Engineer: The target is an alpha/beta fold hydrolase from Enterobacteriaceae: MNTIYERGASPFIPGFELRDVVLENGIMLRVAIGGSGAPLVMLHGHPQNHVTWRKVAPELAKYYTVILPDLRGYGDSSKPASDETHRPYSKRVMANDIVMLMNALQIQTFSFIGDG

The starting nanobody, numbered sequentially along its chain, is: QVQLQESGGGLVQAGGSLRLSCAASGTDIKNLAMGWYRQAPGKERELVASILLQVLTSYADSVKGRFTISRDNAKNTVYLQMNSLKPEDTAVYYCAVALYGGGRSEEDYDYWGQGTQVTVSS

Computed backbone of the complex, before any changes:
Amino acid sequence: MNTIYERGASPFIPGFELRDVVLENGIMLRVAIGGSGAPLVMLHGHPQNHVTWRKVAPELAKYYTVILPDLRGYGDSSKPASDETHRPYSKRVMANDIVMLMNALQIQTFSFIGDG
Amino acid sequence: QVQLQESGGGLVQAGGSLRLSCAASGTDIKNLAMGWYRQAPGKERELVASILLQVLTSYADSVKGRFTISRDNAKNTVYLQMNSLKPEDTAVYYCAVALYGGGRSEEDYDYWGQGTQVTVSS
């Protein structure tokens, strides 16, 4: 079953392509991907989306395969409803999304940069 | 130095299949953007397919559903499986690698193979 969908060139980040990645847990993440080289994942903070990286990502893409997801609840990714436990947006659940993303992209090792 | 060697081209009847191979030396292609381009007589060279990592593929509209790009990192090799070939697929096919930047456009590719001829007869 195909879990990665092409969505064309990024309108905001030169040289990057958009993908929608359906994770094993059913969450869909919008990802901008560009460059060539070792994988580097850049995670935005609240309340941003992946476009927060637009000024630095093209330069890093000269040296890395740069991967810029919208975290669940942000940007163009799935926005599951929160409940009174807030578990759907816990740090553990959101971190697991990134692990599942790397698995879907068949990336075994990567570096990351986080904002917060 | 980086070198790319294509193989697998030839003459095939319409509806047939070919598999092109591109063996790389001088660099490990595991994390690099790779692409297949083609140039038919009298036409500009055009992107056919590209691959980044194992699963991030892109295809020209004219080949979607018929061609598949893949890589075998243990052999440092990229493939183009071409099925349901048509006379308009006749071209010289080039393998290319990007050491810098993504593989979105022709100028992103730093090294190119010498090309392999594919001829599809009707």

Analyst: Every structure and outcome here is a computed prediction, with no experiment to confirm it.

Engineer: Binder A33, in CDR1, hydrogen-bonds through its backbone to target S36. Does A33T improve predicted binding?

Analyst: No, predicted binding worsens, so the starting design remains the baseline. T33 keeps that bond, but binder N31 loses its backbone bond to target T65. A branched side chain may fit poorly so close to the target loop.

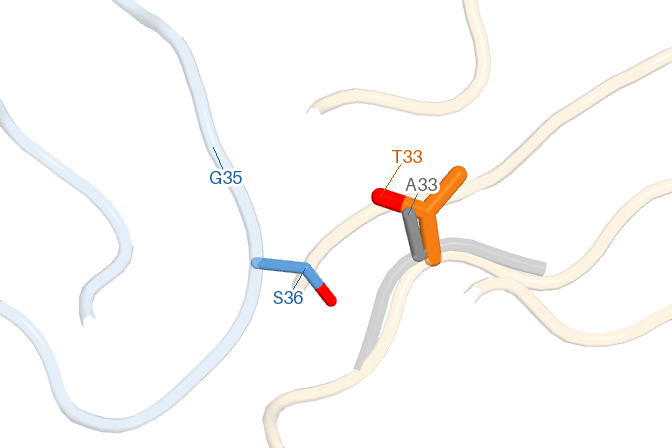
A33T beside target G35 and S36, with the old side chain gray, the new one orange and target residues blue. Only one of the repeated predictions is pictured each time, with dashes for its possible hydrogen bonds; the text goes by what most predictions agree on, which may be fewer bonds.

Engineer: Binder N31 also lies against target G37 and A38, bonding backbone to backbone with G37. Would N31I bind weaker than the baseline, or stronger?

Analyst: Weaker, by the prediction. The variant has no reliable placement on the target, so its contacts are unknown. Branched, nonpolar isoleucine may suit this backbone pairing less well than asparagine.

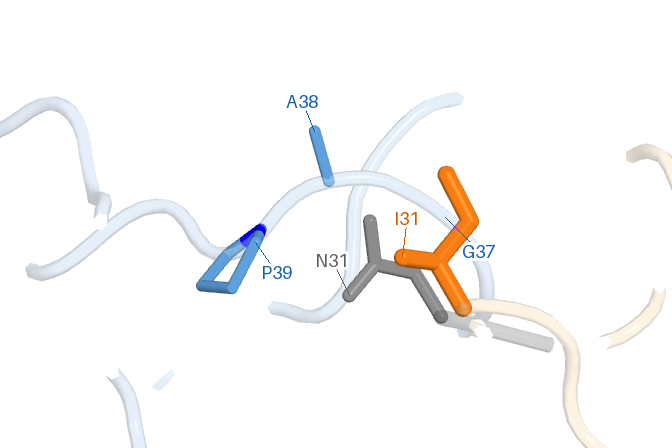
N31I beside target G37, A38 and P39.

Engineer: In CDR3, binder R104 rests on target G15, while S105 has no consistent partner. Does R104I+S105R make a better binder?

Analyst: Yes, it is predicted to, and it becomes the baseline. I104 meets target E17, and R105 takes over target G15. Binder L53 gains target P39, and binder G102 pairs backbones with target G35, while binder N31, Q54 and L56 lose contacts with target T65, Q106 and I4, respectively. The loop may sit better, though neither swap can be credited alone.

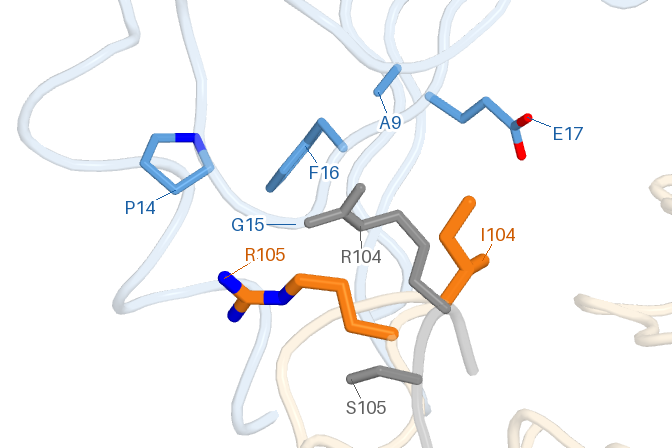
R104I+S105R beside target P14, G15, F16 and E17.

Engineer: Binder L32 grazes target S36 and G37, and L53 in CDR2 nestles against target P39, T65 and I107. Does L32Q+L53K bind less well than the baseline?

Analyst: Yes, far less well in the prediction, with no dependable bound structure. Putting a charge on that largely nonpolar patch is a plausible cause, but L32Q may contribute.

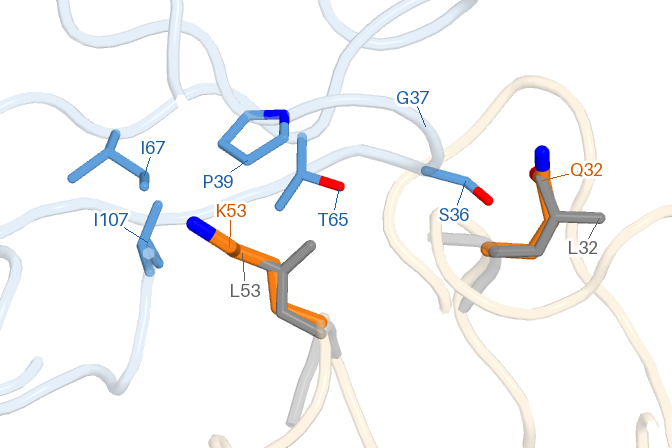
L32Q+L53K overlaid on the earlier pose, near target S36, P39, T65 and I107.

Engineer: Binder Y59 only brushes target E6, as binder Y100 does target K62. Does Y59G+Y100W improve binding?

Analyst: No, predicted binding is much worse, and the docking is uncertain. Such light contacts don't explain the drop. Glycine might loosen the binder's own structure, or tryptophan might crowd CDR3.

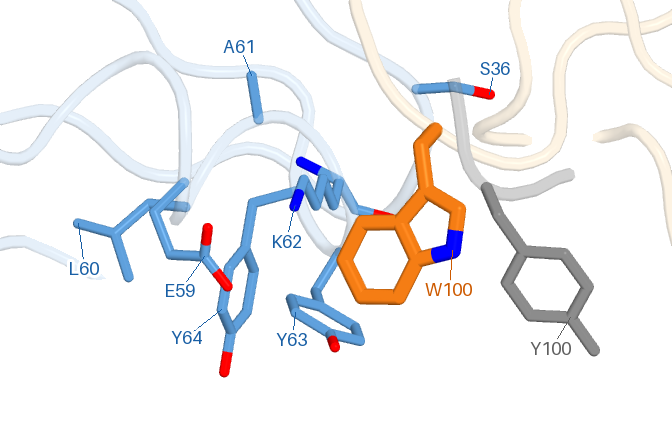
Y100W overlaid on the earlier pose, near target S36, A61 and K62.

Engineer: Binder N31 still holds target G37 and A38, and binder L52 lies on target G34. Would N31D+L52I bind weaker or stronger?

Analyst: Much weaker, the prediction says, with no trustworthy pose. Either a new charge or branching near the backbone could disturb the close approach to these target glycines.

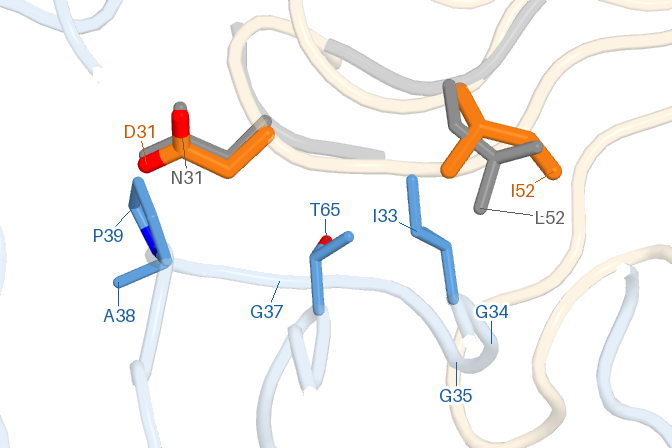
N31D+L52I overlaid on the earlier pose, near target G34, G37 and A38.

Engineer: Binder Y59 skims target E6, and binder G103 makes no lasting contact. Does Y59W+G103S make a better binder?

Analyst: No, a far worse one is predicted, and its placement is unresolved. The old contacts offer little explanation. CDR3 may need glycine's flexibility, or the binder may depend on Y59 structurally.

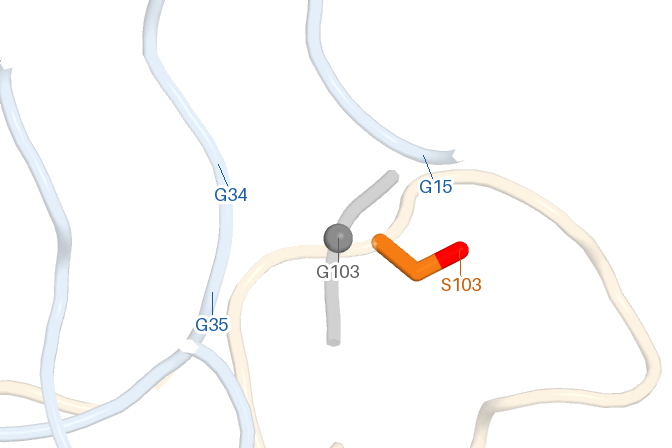
G103S overlaid on the earlier pose, near target G15, G34 and G35.

Engineer: In this baseline, binder A33 both bonds to target S36 and presses against it. Does A33T bind less well here?

Analyst: Yes, far less well as modelled, with no settled pose. Threonine loses on both backgrounds, which suggests there is little room beyond alanine's methyl group.

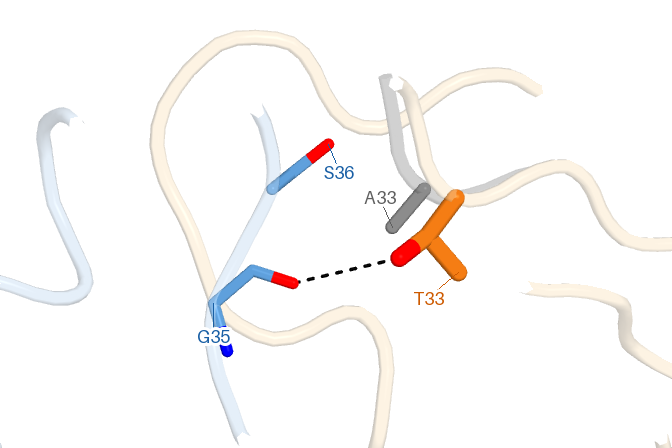
A33T beside target G35 and S36.

Engineer: Binder S58 sits at the fringe of target E6, E17 and R19. Does S58P improve binding?

Analyst: No, predicted binding falls sharply, and no clear complex emerges. Proline removes the hydroxyl and backbone NH and restricts the chain, possibly upsetting the neighboring bond from binder T57 to target R19.

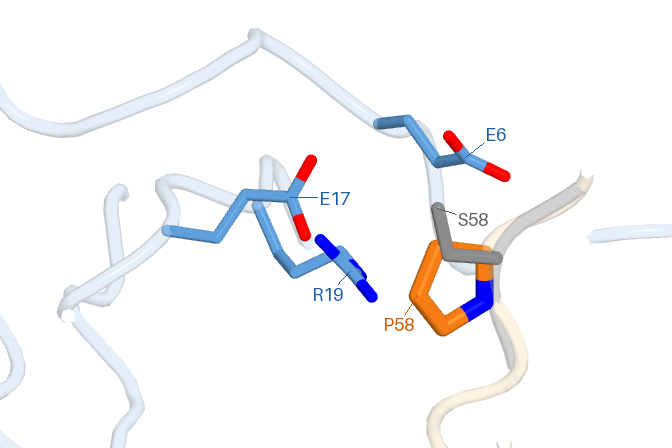
S58P overlaid on the earlier pose, near target E6, E17 and R19.

Engineer: Binder L53 covers target P39, T65 and I107, and binder G102 pairs backbones with target G35. Would L53R+G102K bind weaker or stronger?

Analyst: It is expected to be far weaker, and its contacts can't be read reliably. A positive charge at binder position 53 again accompanies a large loss, consistent with a preference for nonpolar packing, although G102K could also be responsible.

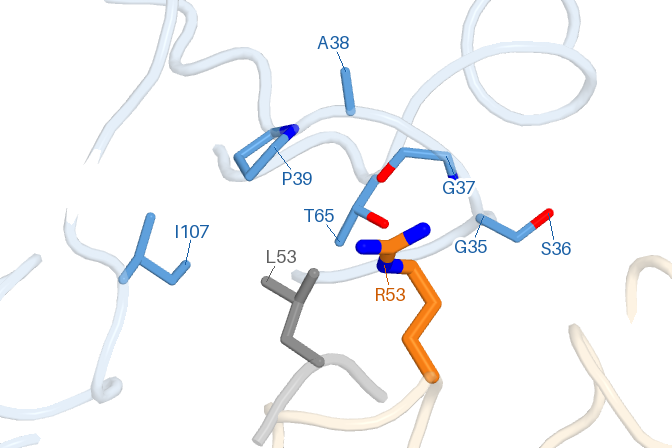
L53R beside target P39, T65 and I107.

Engineer: Binder T57 and G102 use their backbones to bond to target R19 and G35, respectively. Does T57Q+G102H make a better binder?

Analyst: No, a worse one, as computed. H102 keeps its bond and reaches target G15, but Q57 merely grazes target E6 and R19. Binder Q54 and L56 regain target Q106 and I4, while binder L53 loses target P39. Those gains may not repay the lost bond and packing.

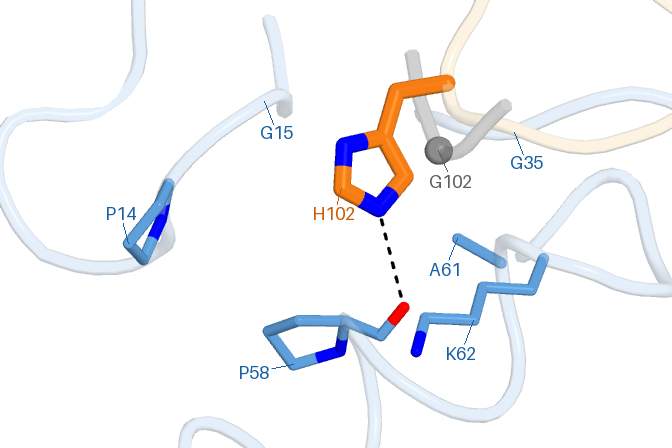
G102H beside target G15, G35, A61 and K62.

Engineer: Binder L52 rests on target G34. Does L52R bind less well than the baseline?

Analyst: No, it is predicted to bind better and becomes the baseline. R52 keeps target G34, reaches T65, forms a salt bridge with E17 and hydrogen-bonds to the G35 backbone. Binder L56 gains target R19, while binder I104 loses its packing against target E17. Arginine probably suits the site because its long stem preserves packing while its charged tip finds polar partners.

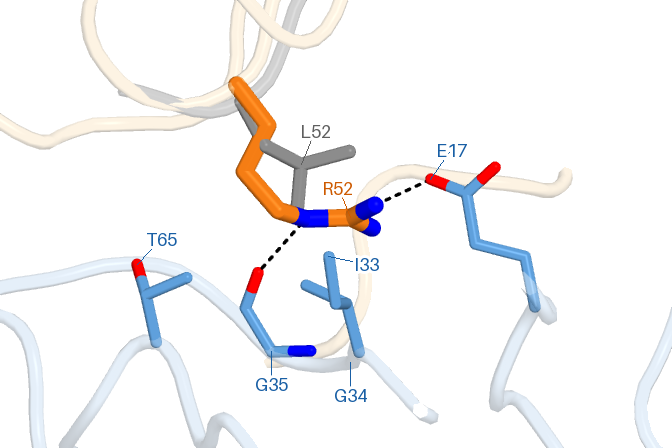
L52R beside target E17, G34, G35 and T65.

Engineer: Binder R52 now holds that network, and binder L56 lies against target R19, I33 and L105. Does R52N+L56I improve binding?

Analyst: No, modelled binding is far worse, without a credible pose. Losing arginine's reach and charge is a likely cause, though this pair can't separate that from the change in shape at binder position 56.

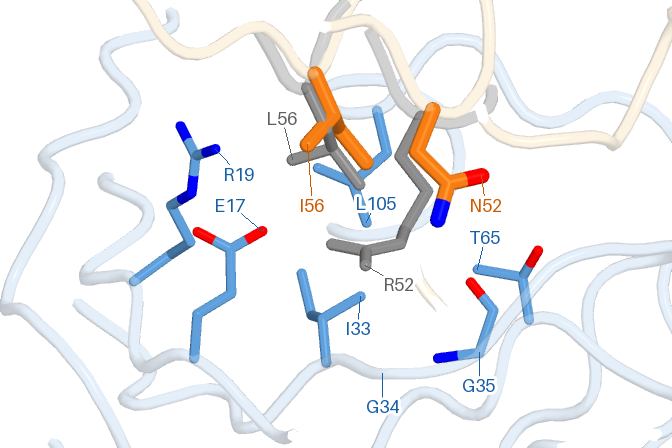
R52N+L56I overlaid on the earlier pose, near target E17, I33, G35 and L105.

Engineer: Would R52N alone, replacing the binder's partner for target E17, G34, G35 and T65, bind weaker or stronger?

Analyst: Far weaker in the prediction, again with uncertain placement. This swap is enough for a large loss, presumably because short, neutral asparagine cannot supply the salt bridge. The effect of L56I stays unknown.

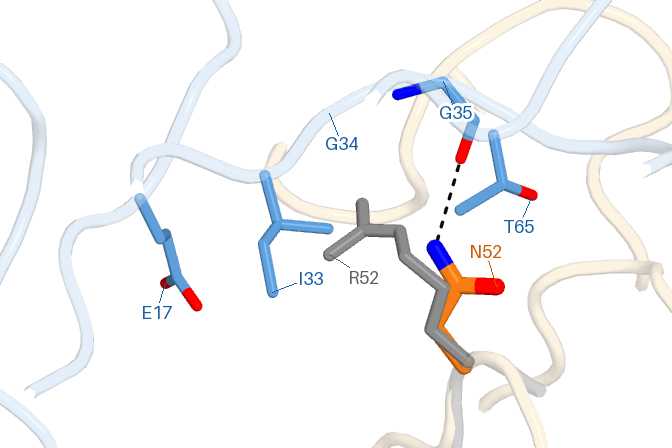
R52N beside target E17, G34, G35 and T65.

Engineer: Binder S58 now hydrogen-bonds to target E6, and binder G102 only brushes target G35. Does S58Y+G102A make a better binder?

Analyst: No, the prediction is a worse one. A102 pairs backbones with target G35, and binder K64 gains a salt bridge to target E6. However, Y58 only skims target E6 and R19, and binder L56 loses R19. Tyrosine may be too long to place its hydroxyl as serine does.

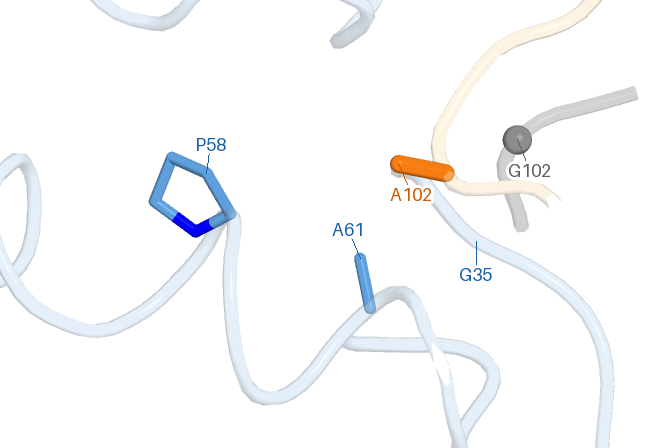
G102A beside target G35, P58 and A61.

Engineer: Binder L56 contacts target R19, I33 and L105, while binder Y100 grazes target K62. Does L56E+Y100E bind less well than the baseline?

Analyst: Yes, predicted binding is much poorer, with no well-defined complex. Despite the positive target residues nearby, burying glutamate against target I33 and L105 is probably costly. Losing the tyrosine ring may also matter.

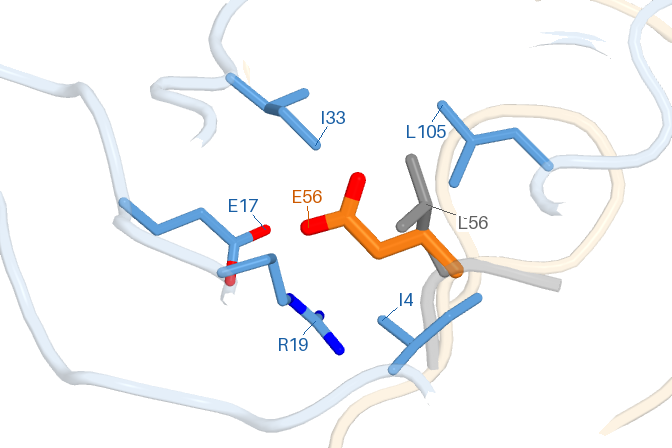
L56E overlaid on the earlier pose, near target R19, I33 and L105.

Engineer: Binder I104 now has only glancing contact with target G15 and E17, and binder D108 has no regular partner. Does I104R+D108S improve binding?

Analyst: Yes, predicted binding improves, and both swaps enter the baseline. R104 forms a salt bridge with target E6 and bonds through its backbone to target E17, while S108 stays unengaged. Binder S58 gains a bond to target R19 as binder L56 leaves it, and binder Y100 and R105 settle against target K62 and G15. The salt bridge may drive the gain, but removing a negative charge could help too.

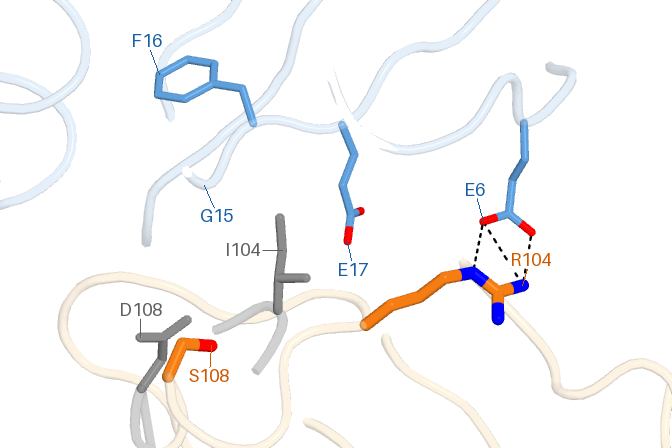
I104R+D108S with target E6, G15, F16 and E17.

Engineer: Binder Q54 lightly touches target Q106, and binder S58 bonds to target E6 and R19. Would Q54R+S58D bind weaker or stronger?

Analyst: Weaker, as modelled. R54 lies against target Q106, D58 forms a salt bridge with target R19, and binder K64 forms one with target E6. But D58 also sits near the target's negative E6 and E17, and that repulsion may outweigh the gains.

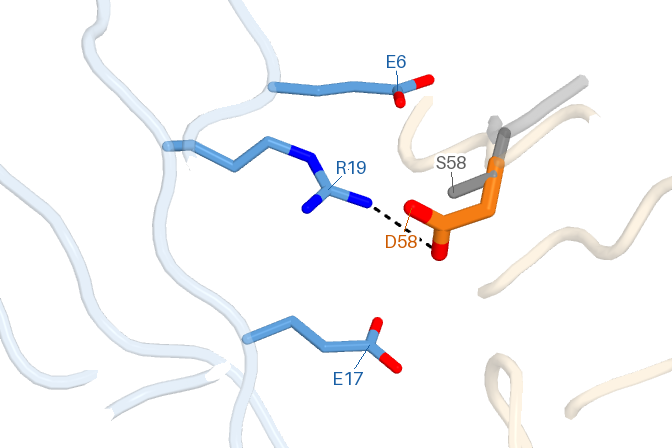
S58D beside target E6, E17 and R19.

Engineer: Binder L32 skims target S36 and G37, and binder G101 skims target G35 and S36. Does L32Y+G101V make a better binder?

Analyst: No, it is predicted to be worse. Y32 sits more fully on target S36 and G37, V101 brushes target K62, and binder K64 bridges to target E6. Yet binder S58 loses its bonds to target E6 and R19, and binder Y100 loses its packing on target K62. The added bulk may shift the whole interface.

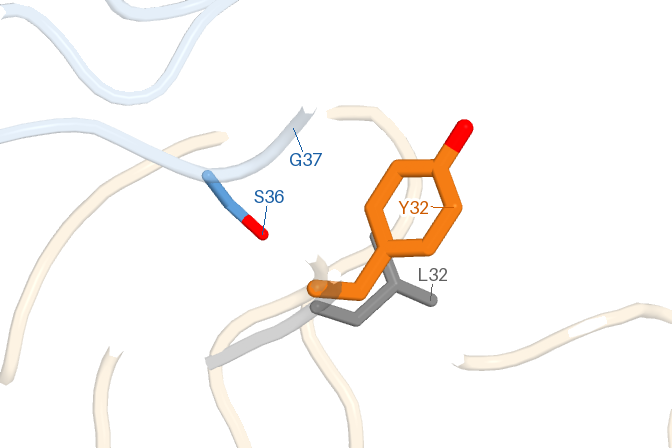
L32Y beside target S36 and G37.

Engineer: Which design is best overall?

Analyst: The one carrying L52R+S105R+D108S, with the original arginine restored at position 104. Its predicted binding is far better than the start's, and its interface is modelled with confidence: QVQLQESGGGLVQAGGSLRLSCAASGTDIKNLAMGWYRQAPGKERELVASIRLQVLTSYADSVKGRFTISRDNAKNTVYLQMNSLKPEDTAVYYCAVALYGGGRREESYDYWGQGTQVTVSS

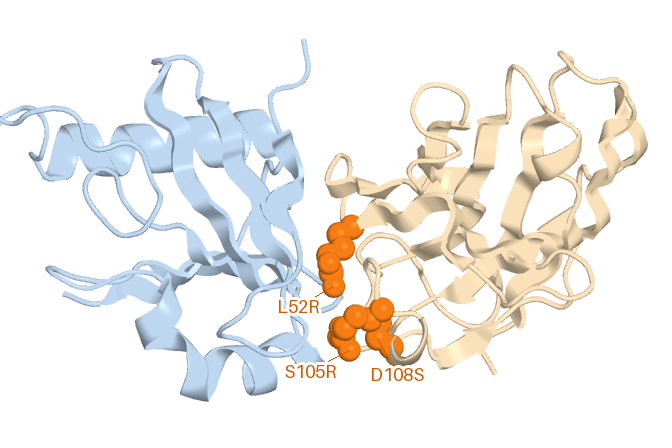
The final complex, with the target pale blue, the binder pale orange and side chains that differ from the start as orange spheres.

Engineer: What does this target want from a binder?

Analyst: The predictions favor long, positive side chains facing its glutamates: binder R52 at target E17, the best-supported choice, and binder R104 at target E6. Small, neutral binder S58 suits the mixed charges of target E6 and R19, beside the backbone bond from binder T57.

They also favor nonpolar packing from CDR2, with L53 on target P39, T65 and I107, V55 on target I4, L105 and Q106, and L56 on target I33 and L105. The target loop at S36 and G37 is held by backbone bonds from binder N31, A33, A98 and Y100, so close approach appears important. Binder Y100 and R105 add packing on target K62 and G15.

They argue against branching at binder positions 31 and 33, shortening R52 to asparagine, and proline at 58. Less certainly, because those swaps come in pairs, they disfavor charges at binder positions 53 and 56, an acidic or bulky residue at 58, and replacing Y59 or the CDR3 glycines.